Client: A tryptophan, with its broad, flat ring, stands on one strand of the site I am looking at. The protein is the divalent-cation tolerance protein CutA from Myxococcia, and I have a 66-residue minibinder to modify.

The target: MSHRVVLCTCPPDVAEGIARQVVEGRIAACVNIVPAVQSVYRWEGKMCADAESLLIIKTTSSRVSELTERLLEIHPYDVPEVIALPIESDVGNARYLQWLTAESEG

The starting binder: SDEEIDRMTIDELWAEFLREHRRLRREGKLPPMPRGSDDPEVAANDERLRRIFREIERQKREAAAQ

Structure prediction before any mutation:
């Protein structure tokens, strides 16, 4: 079973709600909320800097597509930041990773 | 309005949120990025959807507290 970290930024006022939705739906085991990050980017030729929250979502590789669809369904932005990173296999805390699998499969 | 949203059940709030979110995304009336939009209609739509979403979460917290 492969594990993934999914990073998603959002407005601070919806961060807890989004996190609860994906954990309650058992499409993610855990979400860490970093309540204040500054997003710096270029949009339509302009430099922008905005205050956001960062969601660090832990799940299995098999749930990432469903998680992405759920985030797109409820996220306030048309083009939200949703990206996935692998968690290295066969290292780390095996008991934690087993728990992560169990809570992401229902 | 805030008062109307406060009177809705969780099921009604979800039905309204999902219906409007899908419609607005299809019509290109959601904010594209954190910067949002200078279009007042897009800004108002965004605020309304956020209010519905926050009320759902508020009601869930109340139910969990008994």
């Amino acid at each position: 079973m492969s594990h993934r970290v999914v990073l998603c930024t959002c407005p601070p006022d919806v961060a807890e709600g989004i996190a609860r939705q994906v954990v309650e739906g058992r499409i993610a085991a855990c979400v860490n909320i970093v309540p204040a990050v500054q997003s710096v980017y270029r949009w339509e030729g302009k430099m922008c800097a905005d205050a956001e929250s960062l969601l660090i979502i832990k799940t299995t590789s098999s749930r990432v597509s469903e998680l992405t669809e759920r985030l797109l369904e409820i996220h306030p932005y048309d083009v939200p930041e949703v990206i996935a990173l692998p968690i290295e296999s066969d290292v780390g805390n095996a008991r934690y990773l087993q728990w992560l699998t169990a809570e992401s499969e229902g | 309005s805030d008062e109307e949203i406060d009177r809705m059940t969780i099921d009604e709030l979800w039905a309204e949120f999902l219906r409007e979110h899908r419609r607005l995304r299809r019509e290109g009336k959601l904010p594209p990025m954190p910067r949002g939009s200078d279009d007042p209609e897009v800004a108002a739509n965004d605020e309304r959807l956020r209010r519905i979403f926050r009320e759902i979460e508020r009601q869930k917290r109340e139910a969990a507290a008994q």

Consultant: Every structure and binding effect we discuss is a computed prediction and may be mistaken. The starting binder is our first working design, and each new design is compared with whichever holds that role.

Client: What do p.Phe17Val and p.Phe53Met do together, in the binder's second and third helices?

Consultant: The pair is predicted to impair binding. Both mutations replace an aromatic ring with a smaller greasy group, but neither this design nor the start has a reliable placement on the target, so contacts cannot say why.

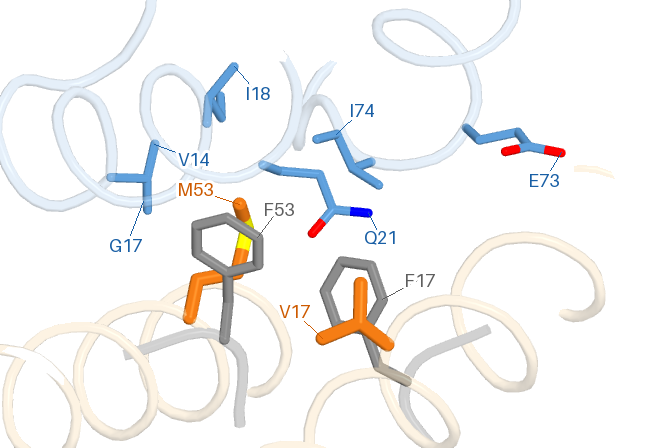
Binder mutations p.Phe17Val and p.Phe53Met near target Val14, Ile18 and Ile74, with old side chains gray, new ones orange and target residues blue. Only one of the repeated predictions is pictured each time, with dashes for its possible hydrogen bonds; a bond that most other predictions lack is treated as absent in the text.

Client: And p.Phe17Leu alone?

Consultant: It comes out behind in the prediction. Leucine keeps the hydrophobic character without the ring, and the binding position remains unresolved. Phe17 stays.

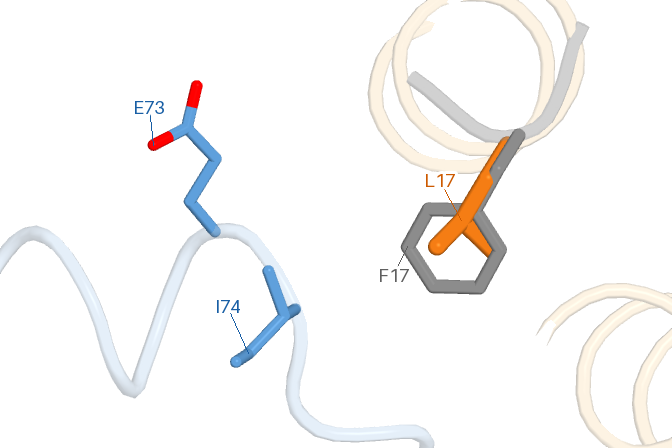
Mutation p.Phe17Leu with target Glu73 and Ile74.

Client: What about p.Arg22Phe in the second helix with p.Lys60Pro in the third?

Consultant: That design is inferior by the score. Two positive charges go, and proline tends to disrupt helices, but there is still no dependable docking to interpret.

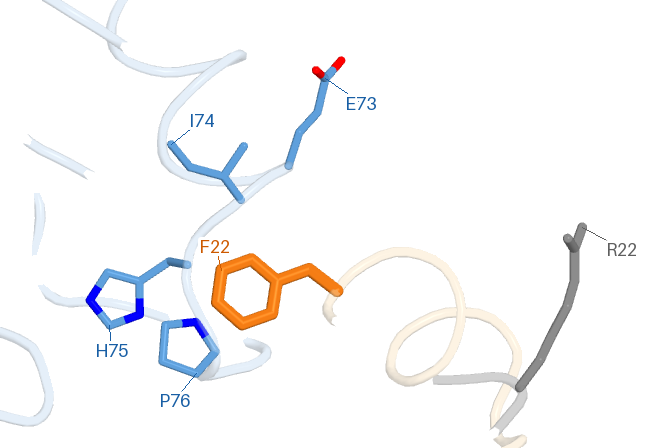
Mutation p.Arg22Phe, with the old binder overlaid, near target Glu73, Ile74, His75 and Pro76.

Client: How does p.Met33Gly fare, in the loop between those helices?

Consultant: It is predicted to be highly advantageous and becomes the working design. The binder now has a credible position on the target. Gly33 itself only grazes target Tyr77, so I infer that removing the side chain, or freeing the backbone, lets the loop settle.

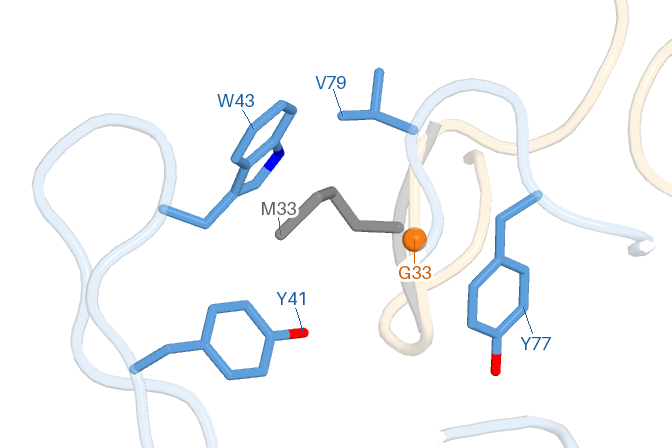
Mutation p.Met33Gly with target Tyr41, Trp43, Tyr77 and Val79.

Client: What does p.His21Tyr do in the second helix?

Consultant: It is predicted to be very damaging. Binder His21 hydrogen-bonds to the backbone of target Glu73 and His75 and rests against Glu73 and Ile74. With tyrosine the placement becomes uncertain again, probably because the longer ring cannot reproduce that close polar fit.

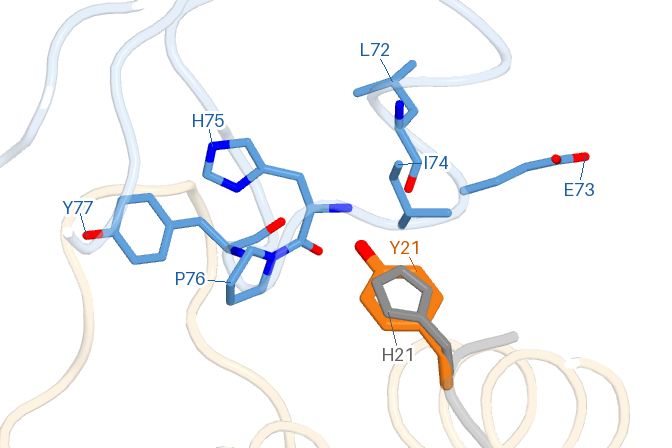
Mutation p.His21Tyr overlaid on the earlier pose, beside target Glu73, Ile74 and His75.

Client: And p.Pro32Leu in the loop, with p.Lys60Ala?

Consultant: The combination is predicted to be harmless, with no real gain. Like proline, Leu32 touches target Trp43 and keeps a backbone hydrogen bond with Val79; it also reaches Asp78. Ala60 loses the salt bridge to target Glu24, while binder Arg22 gains one to Glu73. The changes may offset each other, and neither mutation is kept.

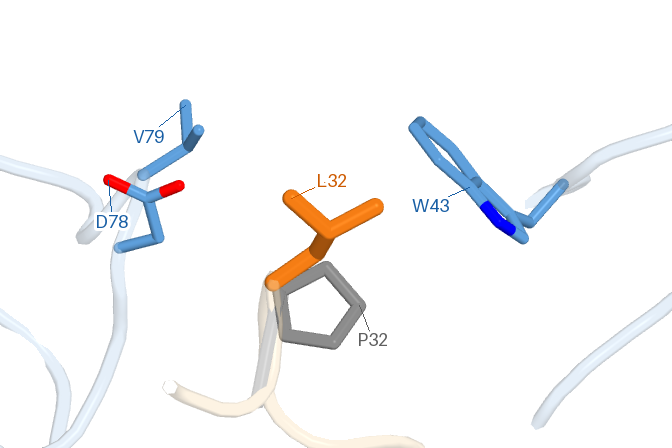
Mutation p.Pro32Leu with target Trp43, Asp78 and Val79.

Client: What of p.Glu57Asn, in the third helix?

Consultant: It is predicted to be tolerated, about level with the working design, which stands. The shorter, neutral asparagine still lies against target Gly17 but drops the hydrogen bond to Gln21, suggesting that this bond contributes little.

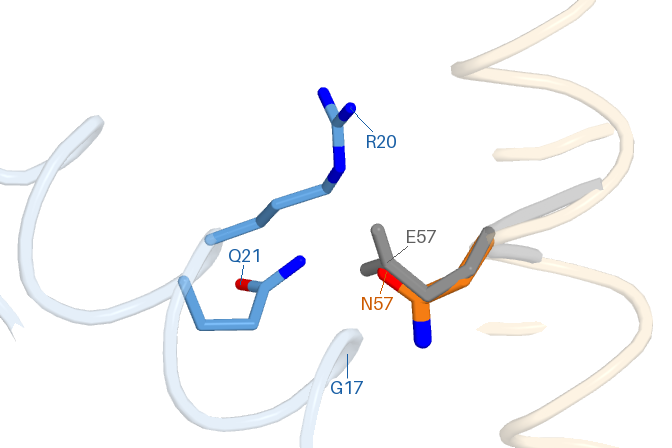
Mutation p.Glu57Asn with target Gly17, Arg20 and Gln21.

Client: How about p.Phe17Tyr with p.Leu30Arg in the loop?

Consultant: They come out far behind in the prediction. Tyr17 keeps the contact with target Ile74 and adds a hydrogen bond to its backbone. Arg30 trades leucine's contacts with target Tyr77 and Asp78 for contact and a hydrogen bond with Pro76. Meanwhile, binder His21 stops leaning on Glu73 and Ile74. The new polar groups may disturb the fit, though I cannot separate their effects.

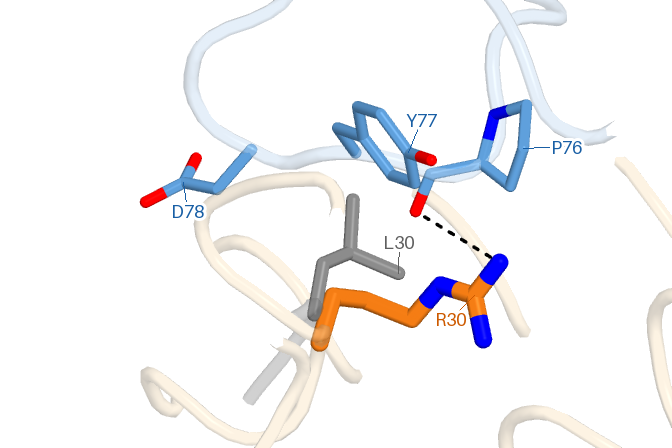
Mutation p.Leu30Arg with target Pro76, Tyr77 and Asp78.

Client: And p.Pro32Val by itself?

Consultant: It is essentially tied by the score and is not adopted. Valine preserves the contact with target Trp43 and the backbone bond to Val79, and now nestles against Val79 too. Binder Leu30 loses its contacts with Tyr77 and Asp78, which may cancel the gain.

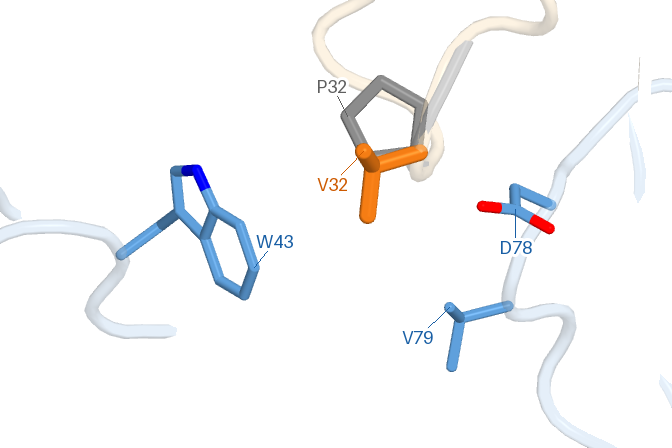
Mutation p.Pro32Val with target Trp43, Asp78 and Val79.

Client: What if p.Pro32Val comes with p.Glu57Asp?

Consultant: That pair is predicted to improve binding, and both mutations enter the working design. Val32 behaves as before. Asp57 retains the contact with target Gly17 and swaps the Gln21 hydrogen bond for a salt bridge with Arg20, which binder Arg61 now touches as well. Since valine alone changes little, the shorter acid probably makes the difference, although it may need the valine alongside.

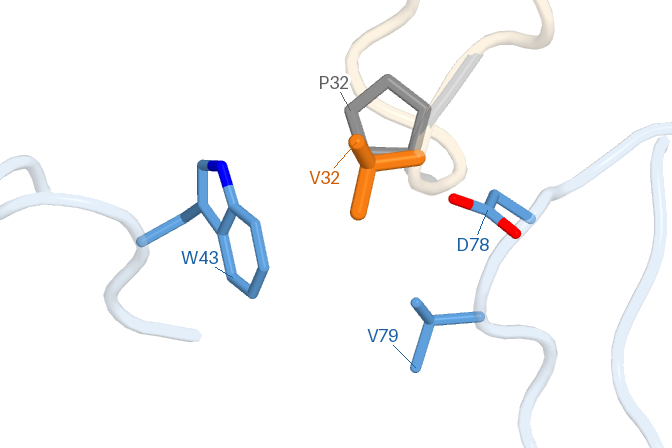
Mutation p.Pro32Val in the paired design, with target Trp43, Asp78 and Val79.

Client: What does p.Arg35His do in the loop?

Consultant: It is predicted to be neutral, so Arg35 stays. Arginine bonds through its backbone to target Tyr41 but sits near the similarly charged Lys46. Histidine keeps that bond, avoids the repulsion, hydrogen-bonds to Tyr41 and Trp43, and lies against Trp43. The contacts do not explain why this brings no gain.

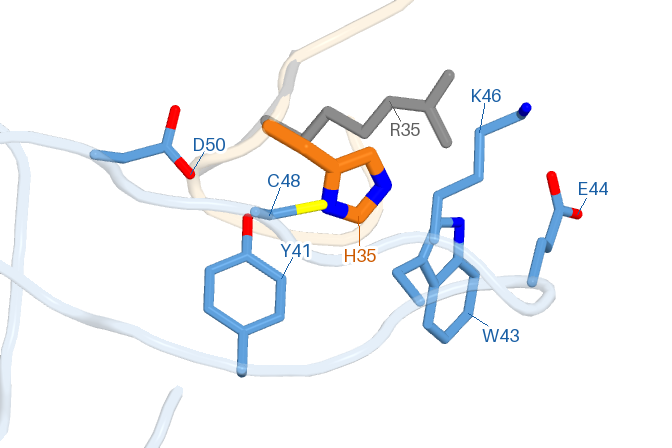
Mutation p.Arg35His with target Tyr41, Trp43 and Lys46.

Client: And p.Arg35Lys?

Consultant: It comes out about even in the prediction and is not kept. Lysine also touches target Trp43 and retains the backbone bond to Tyr41. All three residues share that bond, which may be why the side chain matters little here.

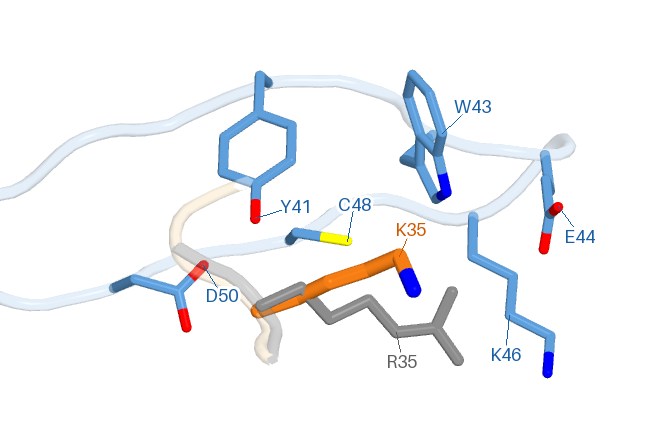
Mutation p.Arg35Lys with target Tyr41, Trp43 and Lys46.

Client: What happens with p.Arg50Pro and p.Arg54Leu, both in the third helix?

Consultant: The design is greatly inferior by the score. Both arginines form salt bridges with target Asp13, and Arg50 also covers Pro11 and Val14. Without them the binder has no trustworthy placement. Lost charge pairing, a helix strained by proline, or both could be responsible.

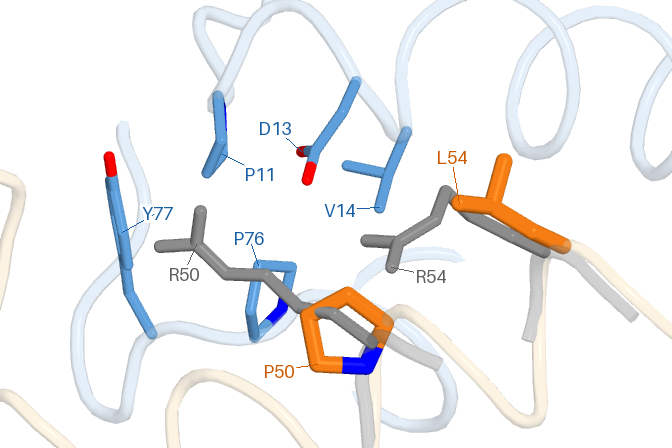
Mutations p.Arg50Pro and p.Arg54Leu with target Pro11, Asp13 and Val14.

Client: And p.Val32Asn with p.Phe53Tyr?

Consultant: Together they are predicted to be very harmful. Asn32 keeps the backbone bond to target Val79 and still meets Trp43, but loses the nonpolar contact with Val79. Phe53 lies across target Val14, Gly17, Ile18, Gln21 and Ile74; tyrosine gives up the last two contacts while hydrogen-bonding to the Ile74 backbone. Both mutations bring polarity to largely greasy surfaces, a plausible cost in either place.

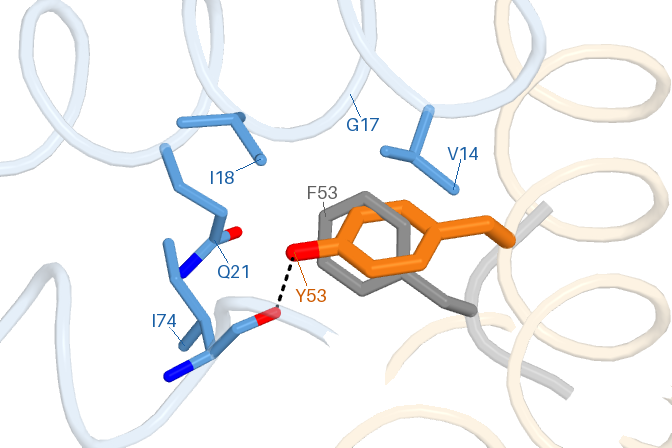
Mutation p.Phe53Tyr with target Val14, Gly17, Ile18, Gln21 and Ile74.

Client: How do p.Leu30Ala and p.Arg50Lys fare?

Consultant: They are predicted to impair binding. Leu30 only brushes target Pro76 and Asp78 at this stage, and alanine makes no lasting contact. Lys50 keeps the Asp13 salt bridge but shifts from Pro11 toward Pro76. Binder Arg25 also loses its contact with target Leu72 and its salt bridge to Asp78, bonding to nearby backbone instead. That rearrangement may matter, but either mutation could cause it.

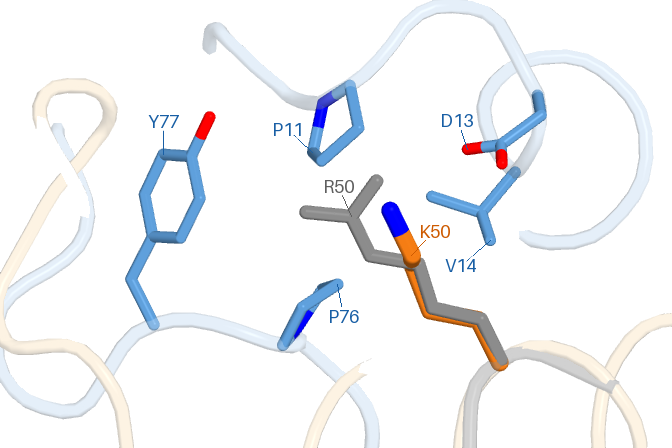
Mutation p.Arg50Lys with target Pro11, Asp13, Val14 and Pro76.

Client: What about p.Phe17Thr with p.Asp57Gln?

Consultant: This design falls far behind in the prediction, and its docking becomes unreliable. Threonine removes the ring that rests on target Ile74, and glutamine removes the charge paired with Arg20. Uncharged Asn57 is tolerated in an earlier design, which casts suspicion on the lost ring without proving it.

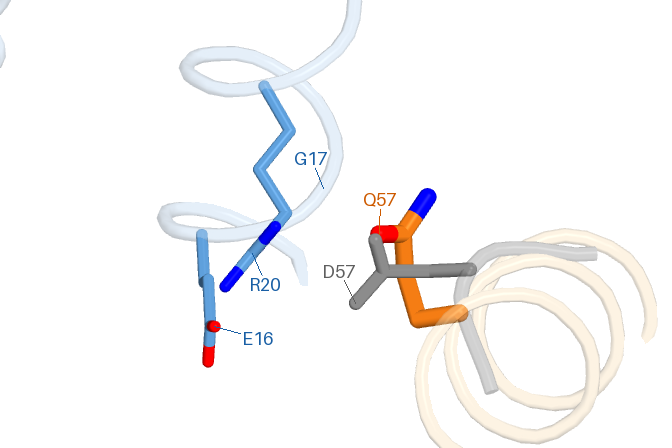
Mutation p.Asp57Gln with target Glu16, Gly17 and Arg20.

Client: And p.Arg35His combined with p.Lys60Glu?

Consultant: The combination is predicted to be helpful and becomes the working design. His35 again engages target Tyr41 and Trp43. Glu60 gains a hydrogen bond to target Gln21, but replaces a salt bridge to Glu24 with a nearby like charge. Histidine alone is neutral, so the gain seems to need Glu60, perhaps together with His35. The contacts do not show why the charge reversal is affordable.

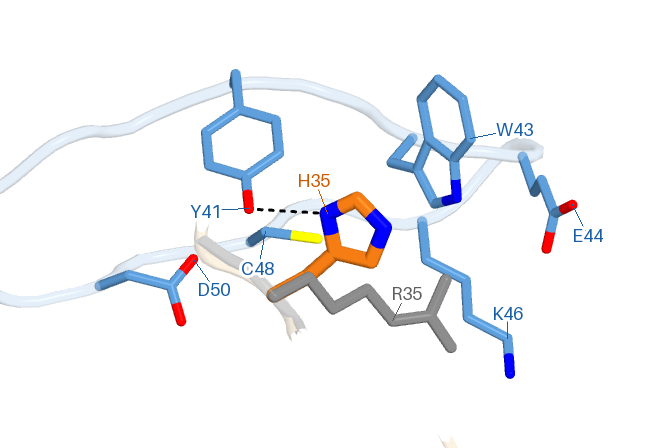
Mutation p.Arg35His in the paired design, with target Tyr41, Trp43 and Lys46.

Client: What do p.Arg22Ser and p.Glu60Arg do?

Consultant: They are inferior by the score. Arg60 restores a salt bridge to target Glu24 but loses the Gln21 hydrogen bond. Ser22 gives up the salt bridge to target Glu73, and binder Leu18 slips off that residue too. The Glu24 pairing apparently does not compensate for these losses.

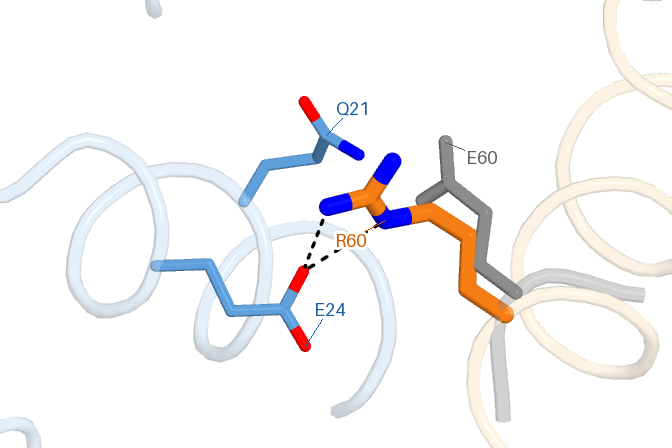
Mutation p.Glu60Arg with target Gln21 and Glu24.

Client: Which design is best overall?

Consultant: The one carrying p.Pro32Val, p.Met33Gly, p.Arg35His, p.Glu57Asp and p.Lys60Glu. It is far superior to the start by the score, and its interface is modelled with confidence.

Its sequence: SDEEIDRMTIDELWAEFLREHRRLRREGKLPVGPHGSDDPEVAANDERLRRIFREIDRQEREAAAQ

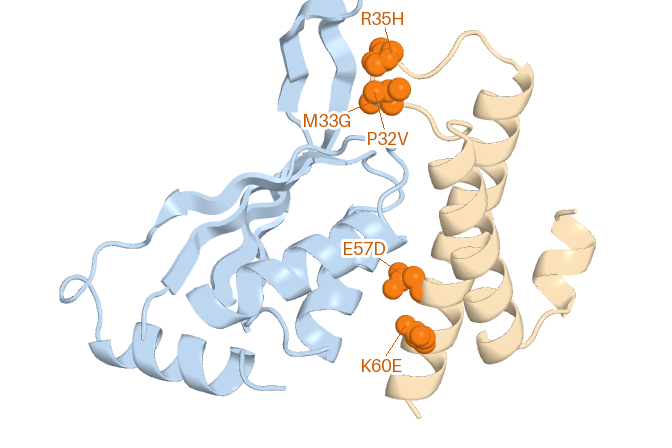
The final complex, with the target pale blue, the binder pale orange and side chains that differ from the start as orange spheres.

Client: So what does this target want from a binder?

Consultant: The predictions favor three areas of contact. In the binder's second helix, they favor aromatic Trp14 and Phe17 against target Ile74, His21 bonding to the backbone of Glu73 and His75, and positive Arg22 and Arg25 pairing with Glu73 and Asp78.

In the loop, they favor glycine at 33, the single mutation with the largest predicted benefit. Around it, the binder's backbone bonds to target Asp78, Val79 and Tyr41. A nonpolar residue at 32 meets Trp43, Pro34 rests on Tyr41 and Tyr77, and position 35 accepts several side chains.

In the third helix, they favor Phe53 over the patch around target Val14, Ile18 and Ile74, arginines at 50 and 54 for Asp13, and a short acid at 57 for Arg20. Glu60 near target Gln21 is favored in the company of His35.

They discourage tyrosine at 21 and replacing Phe17. With less certainty, because those mutations come in pairs, they also discourage helical prolines, polar groups at 32 or 53, and losing the arginines that meet target Asp13 and Glu73. An extra hydrogen bond or salt bridge is no guarantee of better predicted binding when the surrounding fit is disturbed.